# Mutating a minibinder against a GCN5-like N-acetyltransferase

The target is a GCN5-like N-acetyltransferase from Alphaproteobacteria.

Target sequence: MTGSAFECETRTGLRLSVRPAGPGDISILDELFHHVSQEDLRFRFLSGINEVKPEQLRAMTAIDHGNPESFIAFDAANGKAVATAMLALDAEGKRGEVAISVDADYKRRGIGWTLLSFVAEHARQRGVQVIESLESRANHEAIEVERDVGFTVEECPGDPTLVIVRRTLEIPASGG

Starting binder: MEMTKEERKKEAIKLLKEILEKYKDDPDARQLLEYLEQGLLPIFPFKHRFYERIGKEKDPEVQKRAFEALKELR

Folding the sequences together gives this model.
């Protein structure tokens, strides 16, 4: 682990260390995406891709006024990268799109819930008012996690196979 | 004469840009246009915002073609 990292624990007791990703992390992210299942890649990108291309990795790790932001979650016991999250903001910084990918061998250990909760709080501290994602309706696991974190599910205009998940973030109270 | 996949994507981008240009005073529409031009659609941010804006299109033929264009770019 290098630099400042946020330590947290999943509901299943898995200890994670989470830090921002930058351009120097492209190889770590590339390796992580090779361990994401094909089904989850299709859900993440809503397409039939088989791999994440270098241009996409560069876009996920580009540092341009803190947008987008990518994070890497590491298993704190062994230092292995096990998940990544991305937060991409609209022009005013008020709406954020979130996406998460988890190593296939680390699924169903609470990483998705934990990392989504981390990103939501991070976004709130940045002044983001709502976080959103576009999900395949078939991605029942992700939608369940999102509902449990406090997202609501809405129909997606023009495509009945998709849903929009959305969570309004509480604006920090003044003085409080 | 059949269009290639690359040509279909180019036409889809063109239609989506025409729709977004109706909102050229909106900084979010300009951000979405920039991402379209950079080929970043599969990665993030305008997937749901594009569907929402197209859902507000009053011309049903334009709306239908725009949703098809979004599916072509997936």
């Amino acid at each position: 682990m290098t630099g400042s990292a946020f330590e947290c624990e999943t509901r299943t007791g898995l200890r994670l260390s989470v830090r921002p990703a930058g351009p120097g992390d492209i190889s770590i992210l590339d390796e992580l995406f090779h361990h994401v299942s094909q089904e989850d890649l299709r859900f993440r990108f809503l397409s039939g891709i088989n791999e994440v291309k270098p241009e996409q990795l560069r876009a996920m790790t580009a540092i341009d006024h803190g947008n987008p932001e990518s994070f890497i979650a590491f298993d704190a016991a062994n230092g292995k990268a096990v998940a990544t999250a991305m937060l991409a903001l609209d022009a005013e910084g008020k709406r954020g799109e979130v996406a998460i990918s988890v190593d296939a061998d680390y699924k169903r250990r609470g990483i998705g819930w934990t990392l989504l909760s981390f990103v939501a709080e991070h976004a709130r501290q940045r002044g983001v008012q709502v976080i959103e994602s576009l999900e395949s309706r078939a991605n029942h696991e992700a939608i369940e996690v999102e509902r449990d974190v406090g997202f609501t599910v809405e129909e997606c205009p023009g495509d009945p196979t998709l849903v929009i998940v959305r969570r309004t973030l509480e604006i920090p109270a003044s003085g409080g | 004469m059949e269009m290639t996949k690359e040509e279909r994507k180019k036409e889809a981008i063109k239609l989506l840009k025409e729709i977004l240009e109706k909102y050229k005073d909106d900084p979010d529409a300009r951000q979405l246009l920039e991402y379209l031009e950079q080929g970043l659609l599969p990665i993030f941010p305008f997937k749901h915002r594009f569907y929402e804006r197209i859902g507000k299109e009053k011309d049903p033929e334009v709306q239908k073609r725009a949703f098809e264009a979004l599916k072509e770019l997936r």

All structures and outcomes here are computed predictions, not laboratory measurements.

## Isoleucine 43 to alanine, tyrosine 51 to phenylalanine

Do these mutations compromise binding relative to the starting binder, our first template?

Result: Yes, predicted binding weakens, so the template stays.

The binder's loop residue Ile43 rests against target Gln56 and Met60, and its backbone hydrogen-bonds to Arg44. Alanine keeps only glancing contacts. In binder helix 3, Phe51 retains most of tyrosine's packing but loses target Pro157. Either loss could contribute.

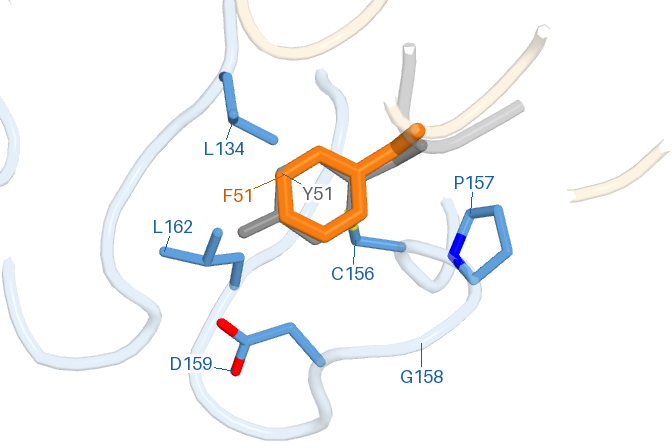
Tyrosine 51 to phenylalanine near target Leu134, Pro157 and Asp159, with the old side chain gray, the new one orange and target residues blue. Here and below, any dashes link polar atoms that lie close in one sampled model; the text counts only contacts that most of the models share.

## Proline 42 to leucine

Say the binder takes this mutation. Gain, loss, or no real change?

Result: No real change in predicted binding, and the template stays.

Both residues merely brush target Phe45, suggesting that this loop side chain contributes little.

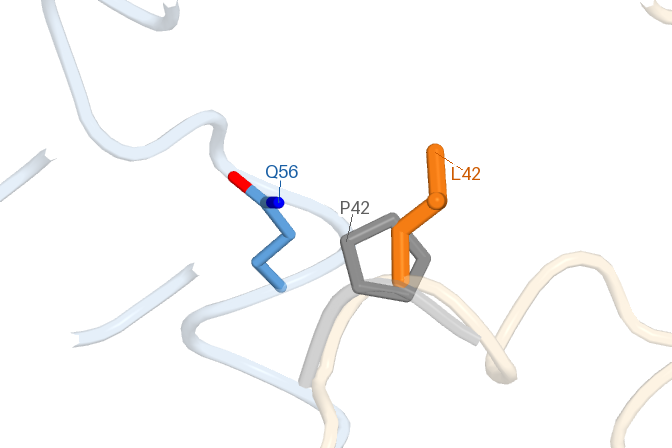
Proline 42 to leucine near target Gln56.

## Lysine 47 to tyrosine

What's the verdict on an aromatic ring here in helix 3?

Result: Neutral. Predicted binding is about the same, and lysine stays.

Lysine lies against target Leu46 and Leu134, while tyrosine keeps only Leu134. The positive charge appears dispensable.

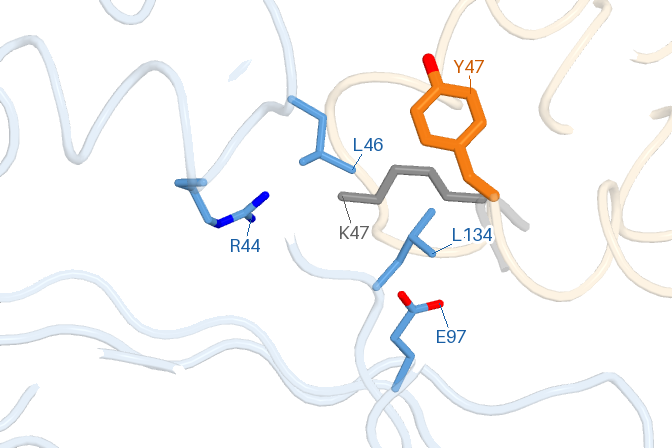
Lysine 47 to tyrosine near target Leu46 and Leu134.

## Lysine 47 to leucine

What's leucine at the same position likely to do to binding?

Result: Diminish it, the model predicts, so lysine stays.

Leucine holds neither target Leu46 nor Leu134, and the binder shifts. Its Tyr35 gains contacts, while its Gln31 and Ile43 lose hydrogen bonds. Since tyrosine is tolerated, reaching Leu134 may matter more than simply being hydrophobic.

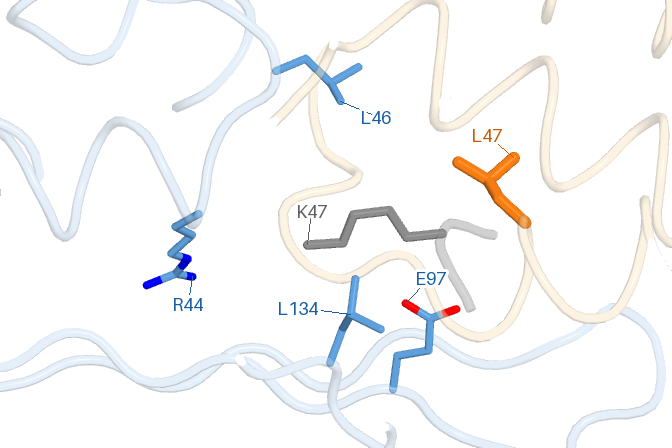
Lysine 47 to leucine near target Leu46 and Leu134.

## Leucine 32 to isoleucine

Does this helix 2 mutation compromise binding?

Result: No, predicted binding roughly matches the template, which is kept.

Neither side chain makes lasting contact with the target, which probably explains the tolerance.

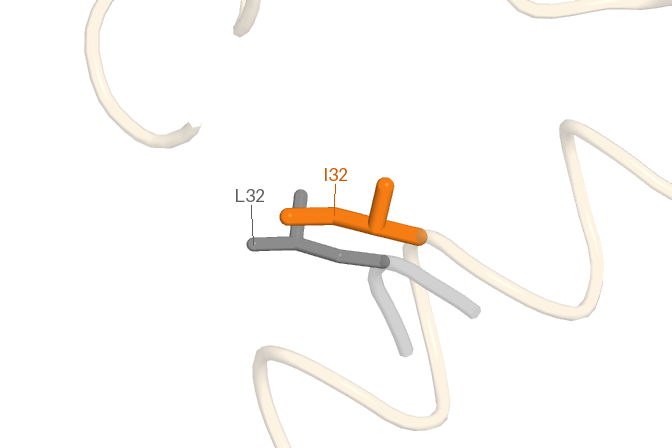
Leucine 32 to isoleucine, with no target residue close enough to draw.

## Phenylalanine 46 to valine

Say this loop position becomes valine. Gain, loss, or no real change?

Result: A large predicted gain. This variant becomes the template.

Phenylalanine only grazes target Glu97, and valine grazes Glu97 and Ala88. Nearby, the backbone of binder His48 gains a hydrogen bond to Glu97, although some packing is lost elsewhere. Valine's own contacts don't explain the gain, but removing the bulky ring may let the neighboring backbone settle against the target.

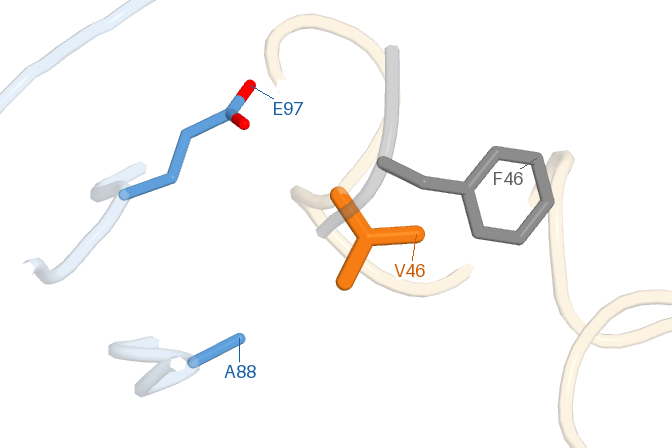
Phenylalanine 46 to valine near target Ala88 and Glu97.

## Isoleucine 43 to tyrosine, proline 45 to histidine

What's the verdict on these two loop mutations?

Result: Unfavorable, with far weaker predicted binding. Neither is kept.

Binder Tyr43 still meets target Gln56, but loses Phe45, Met60 and the bond to Arg44. Binder His45 forms its own bonds to Arg44 while giving up proline's packing against target Met86 and Ala88. The backbone bond from binder His48 to target Glu97 also goes. New polar contacts apparently cannot replace the loop's nonpolar fit, though the two mutations' effects can't be separated.

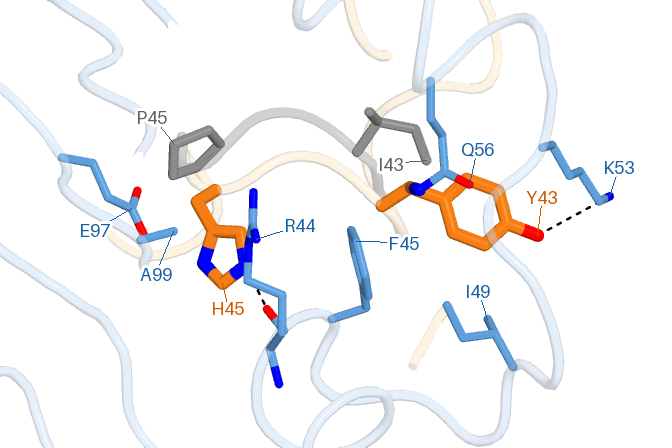
Isoleucine 43 to tyrosine and proline 45 to histidine near target Arg44, Phe45, Gln56 and Glu97.

## Leucine 40 to methionine

What's this loop mutation likely to do?

Result: Likely nothing, according to the prediction. Leucine stays.

The longer methionine settles against target Ala59, which leucine only skims in this template. That contact seems to add little.

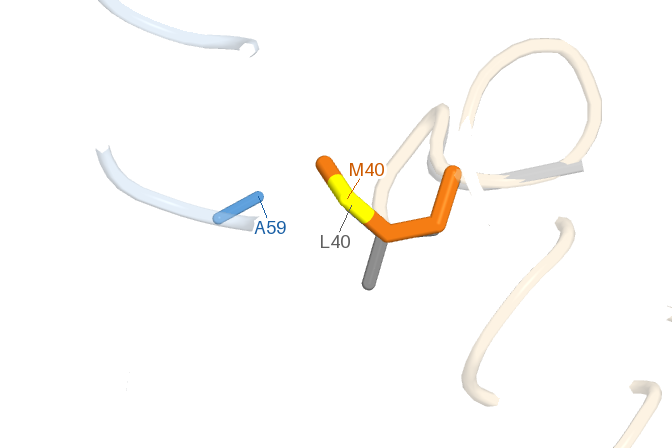
Leucine 40 to methionine near target Ala59.

## Proline 45 to alanine

Does this mutation compromise binding relative to the template?

Result: Yes, predicted binding drops sharply. Proline stays.

Proline nestles among target Met86, Ala88, Glu97 and Ala99, whereas alanine hardly reaches Glu97. Binder Ile43 also loses its hold on target Arg44, Phe45 and Met60. Proline's rigid ring probably both fills this patch and shapes the loop, which fits the histidine variant too.

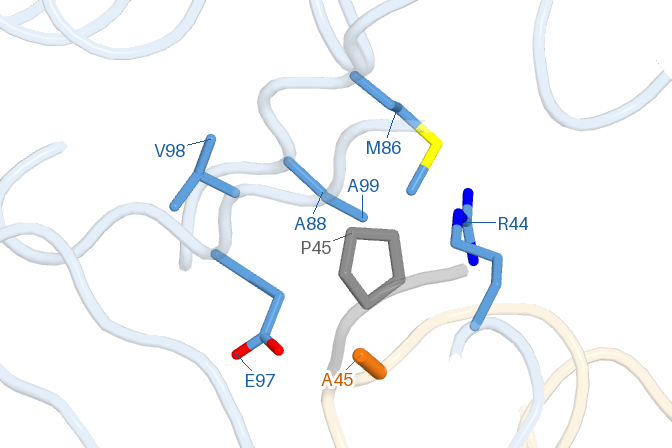
Proline 45 to alanine near target Met86, Ala88, Glu97 and Ala99.

## Glutamine 31 to phenylalanine, phenylalanine 67 to tryptophan

Say both enter the binder. Gain, loss, or no real change?

Result: A large predicted loss, so the template stays.

In binder helix 2, Phe31 lies against target Asp90 and Ala91 but cannot make glutamine's hydrogen bond to the Leu89 backbone. In helix 4, Trp67 keeps the packing against target Pro157 and Gly158. Binder Ile43 and His48 lose their backbone bonds too. The contacts point toward position 31, but no variant isolates it.

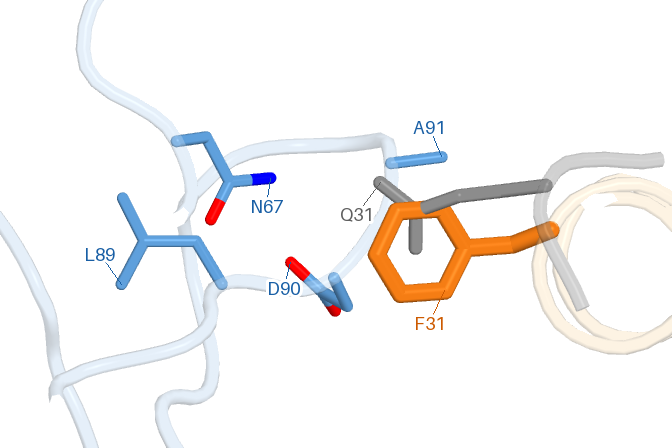
Glutamine 31 to phenylalanine near target Leu89, Asp90 and Ala91.

## Aspartate 28 to tryptophan

What's the verdict on this helix 2 mutation?

Result: Strongly unfavorable for predicted binding. Aspartate stays.

Aspartate hydrogen-bonds to the backbone of target Ala91, despite sitting near the similarly charged Asp90. Tryptophan removes that repulsion but only grazes Ala91, and binder Tyr51 loses its bond to target Asp159. The Ala91 bond also disappears, harmlessly, in the Leu42 variant, so tryptophan's bulk may be the greater problem.

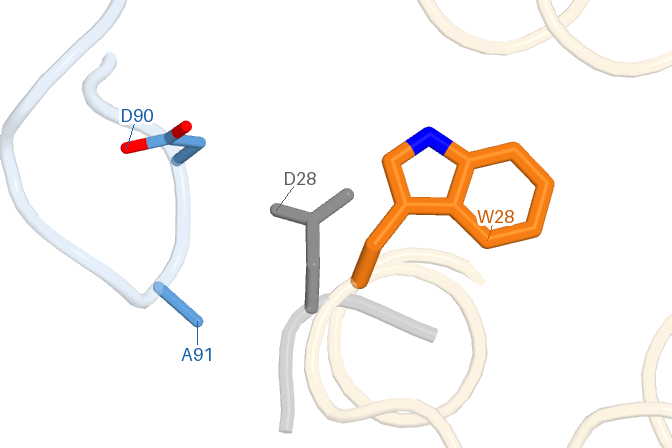
Aspartate 28 to tryptophan near target Asp90 and Ala91.

## Proline 42 to tyrosine, arginine 49 to tyrosine

What are two new tyrosines likely to do to binding?

Result: They are predicted to diminish it, and neither is kept.

Binder Tyr42 gains packing against target Leu46. In helix 3, Tyr49 gives up arginine's contact with target Asp90 and just brushes Arg95. Binder Tyr51 also lets go of target Asp159. Losing a positive charge beside Asp90 may hurt, though either mutation could be responsible.

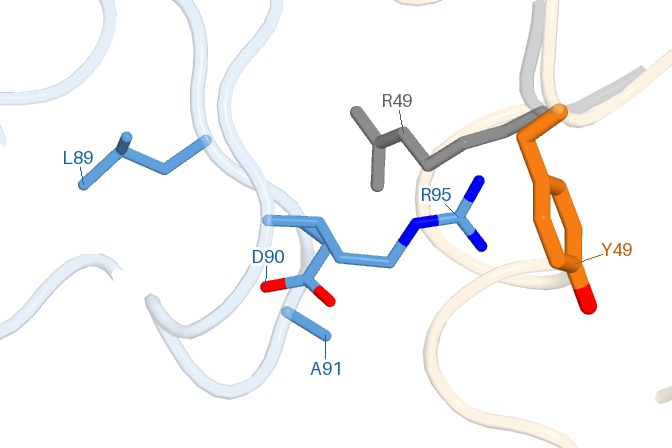
Arginine 49 to tyrosine near target Asp90 and Arg95.

## Phenylalanine 44 to asparagine, arginine 74 to isoleucine

Does this pair compromise binding?

Result: Yes, modelled binding is far weaker. The template stays.

Binder Phe44 covers a nonpolar patch of target Ala59, Pro68 and Met86, which the small, polar asparagine scarcely reaches. At the binder's end, Arg74 forms a salt bridge with target Asp159, bonds to the Leu46 backbone and leans on Leu162. Isoleucine does none of this. Both losses plausibly matter.

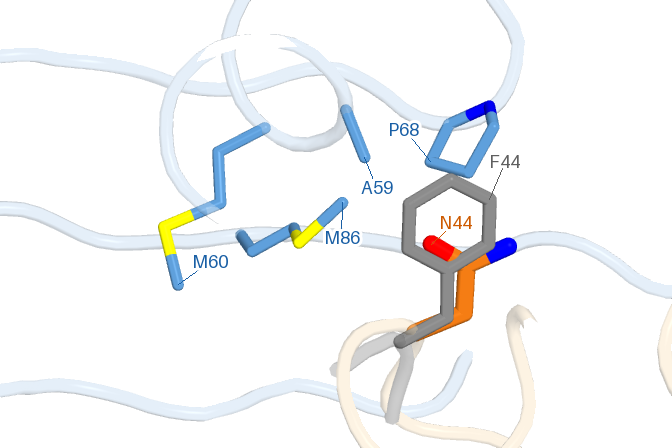
Phenylalanine 44 to asparagine near target Ala59, Pro68 and Met86.

## Phenylalanine 44 to tyrosine, histidine 48 to alanine

Say these arrive together. Gain, loss, or no real change?

Result: A predicted gain. Both join Val46 in the template.

Binder Tyr44 preserves the ring's packing and adds a hydrogen bond to the backbone of target Ala59. In helix 3, Ala48 loses histidine's bonds to target Glu132 and Arg166 but keeps the backbone bond to Glu97, which the backbone of binder Lys47 now also engages. The added hydroxyl, the smaller residue at 48, or both could explain the gain.

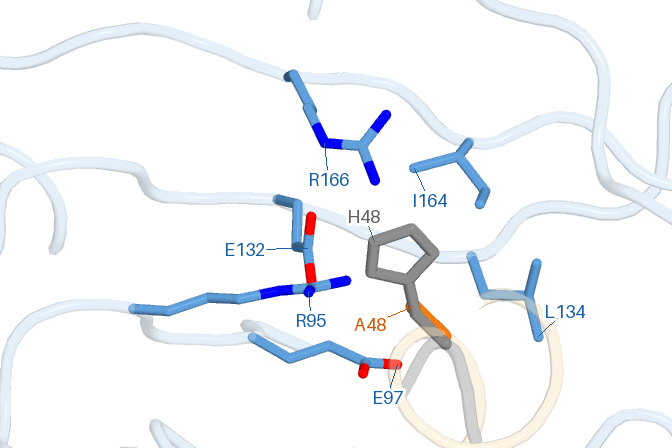
Histidine 48 to alanine near target Glu97, Glu132 and Arg166.

## Tyrosine 44 to phenylalanine, alanine 48 to glycine

What's the verdict on trimming both side chains?

Result: Neutral. Computed binding is about unchanged, and the template stays.

Binder Phe44 keeps its packing but loses the bond to target Ala59. Binder Gly48 stops touching target Glu132 yet keeps its backbone bond to Glu97, while binder Lys47 loses its own. Binder Tyr51 regains packing against target Asp159, perhaps compensating. The hydroxyl at 44 thus appears nonessential here.

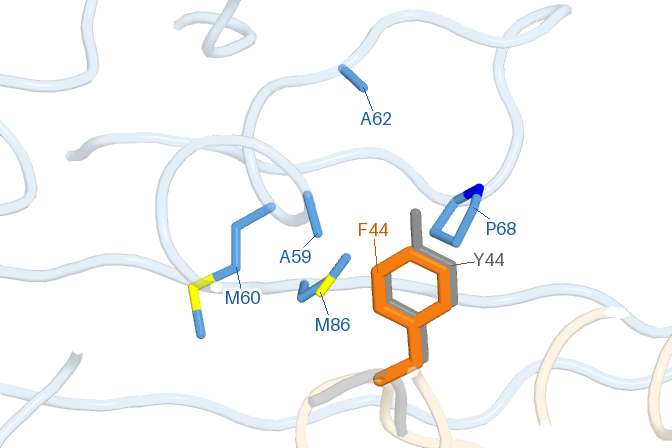
Tyrosine 44 to phenylalanine near target Ala59, Pro68 and Met86.

## Phenylalanine 44 to tyrosine, phenylalanine 46 to valine and histidine 48 to alanine together

The best design carries these three mutations. Its interface is confidently modelled, and its predicted binding is far better than the starting binder's.

Final binder: MEMTKEERKKEAIKLLKEILEKYKDDPDARQLLEYLEQGLLPIYPVKARFYERIGKEKDPEVQKRAFEALKELR

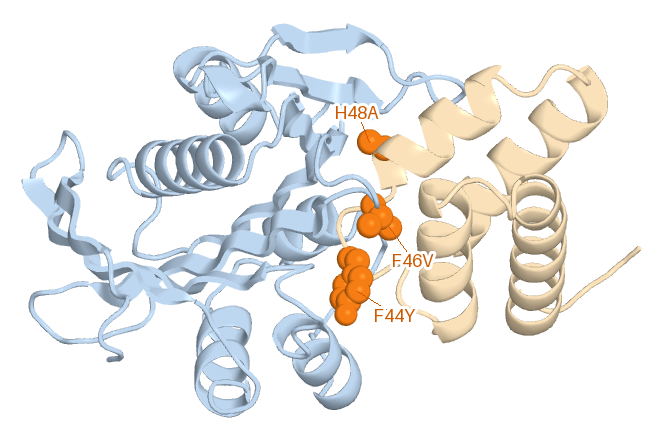
The final complex, with the target pale blue, the binder pale orange and the mutated side chains Tyr44, Val46 and Ala48 as orange spheres.

## What this target wants from a binder

The predictions favor a closely fitting, largely nonpolar loop: Ile43 against target Phe45, Gln56 and Met60, an aromatic ring at 44 over Ala59, Pro68 and Met86, and proline at 45 against Met86 and Ala88. They prefer valine to phenylalanine at 46, possibly because it helps the binder backbone reach target Glu97. Position 48 can be small, while 47 seems to need enough length to reach target Leu134.

Around this core, the favored binder keeps Asp28 and pairs Gln31 with the target's Leu89 backbone. It also matches charges, placing Arg49 by target Asp90, Glu52 by target Arg95 and Arg166, and Arg74 by target Asp159. Its aromatic Tyr51 and Phe67 cover the target's surface around Cys156 and Pro157. Most of these outer roles rest on modelled contacts or paired mutations.

The clearest things to avoid are alanine at 45, tryptophan at 28 and leucine at 47. Paired mutations also caution against shrinking or enlarging Ile43, or putting a small polar residue at 44. The single mutations tried at 32, 40 and 42 make little predicted difference.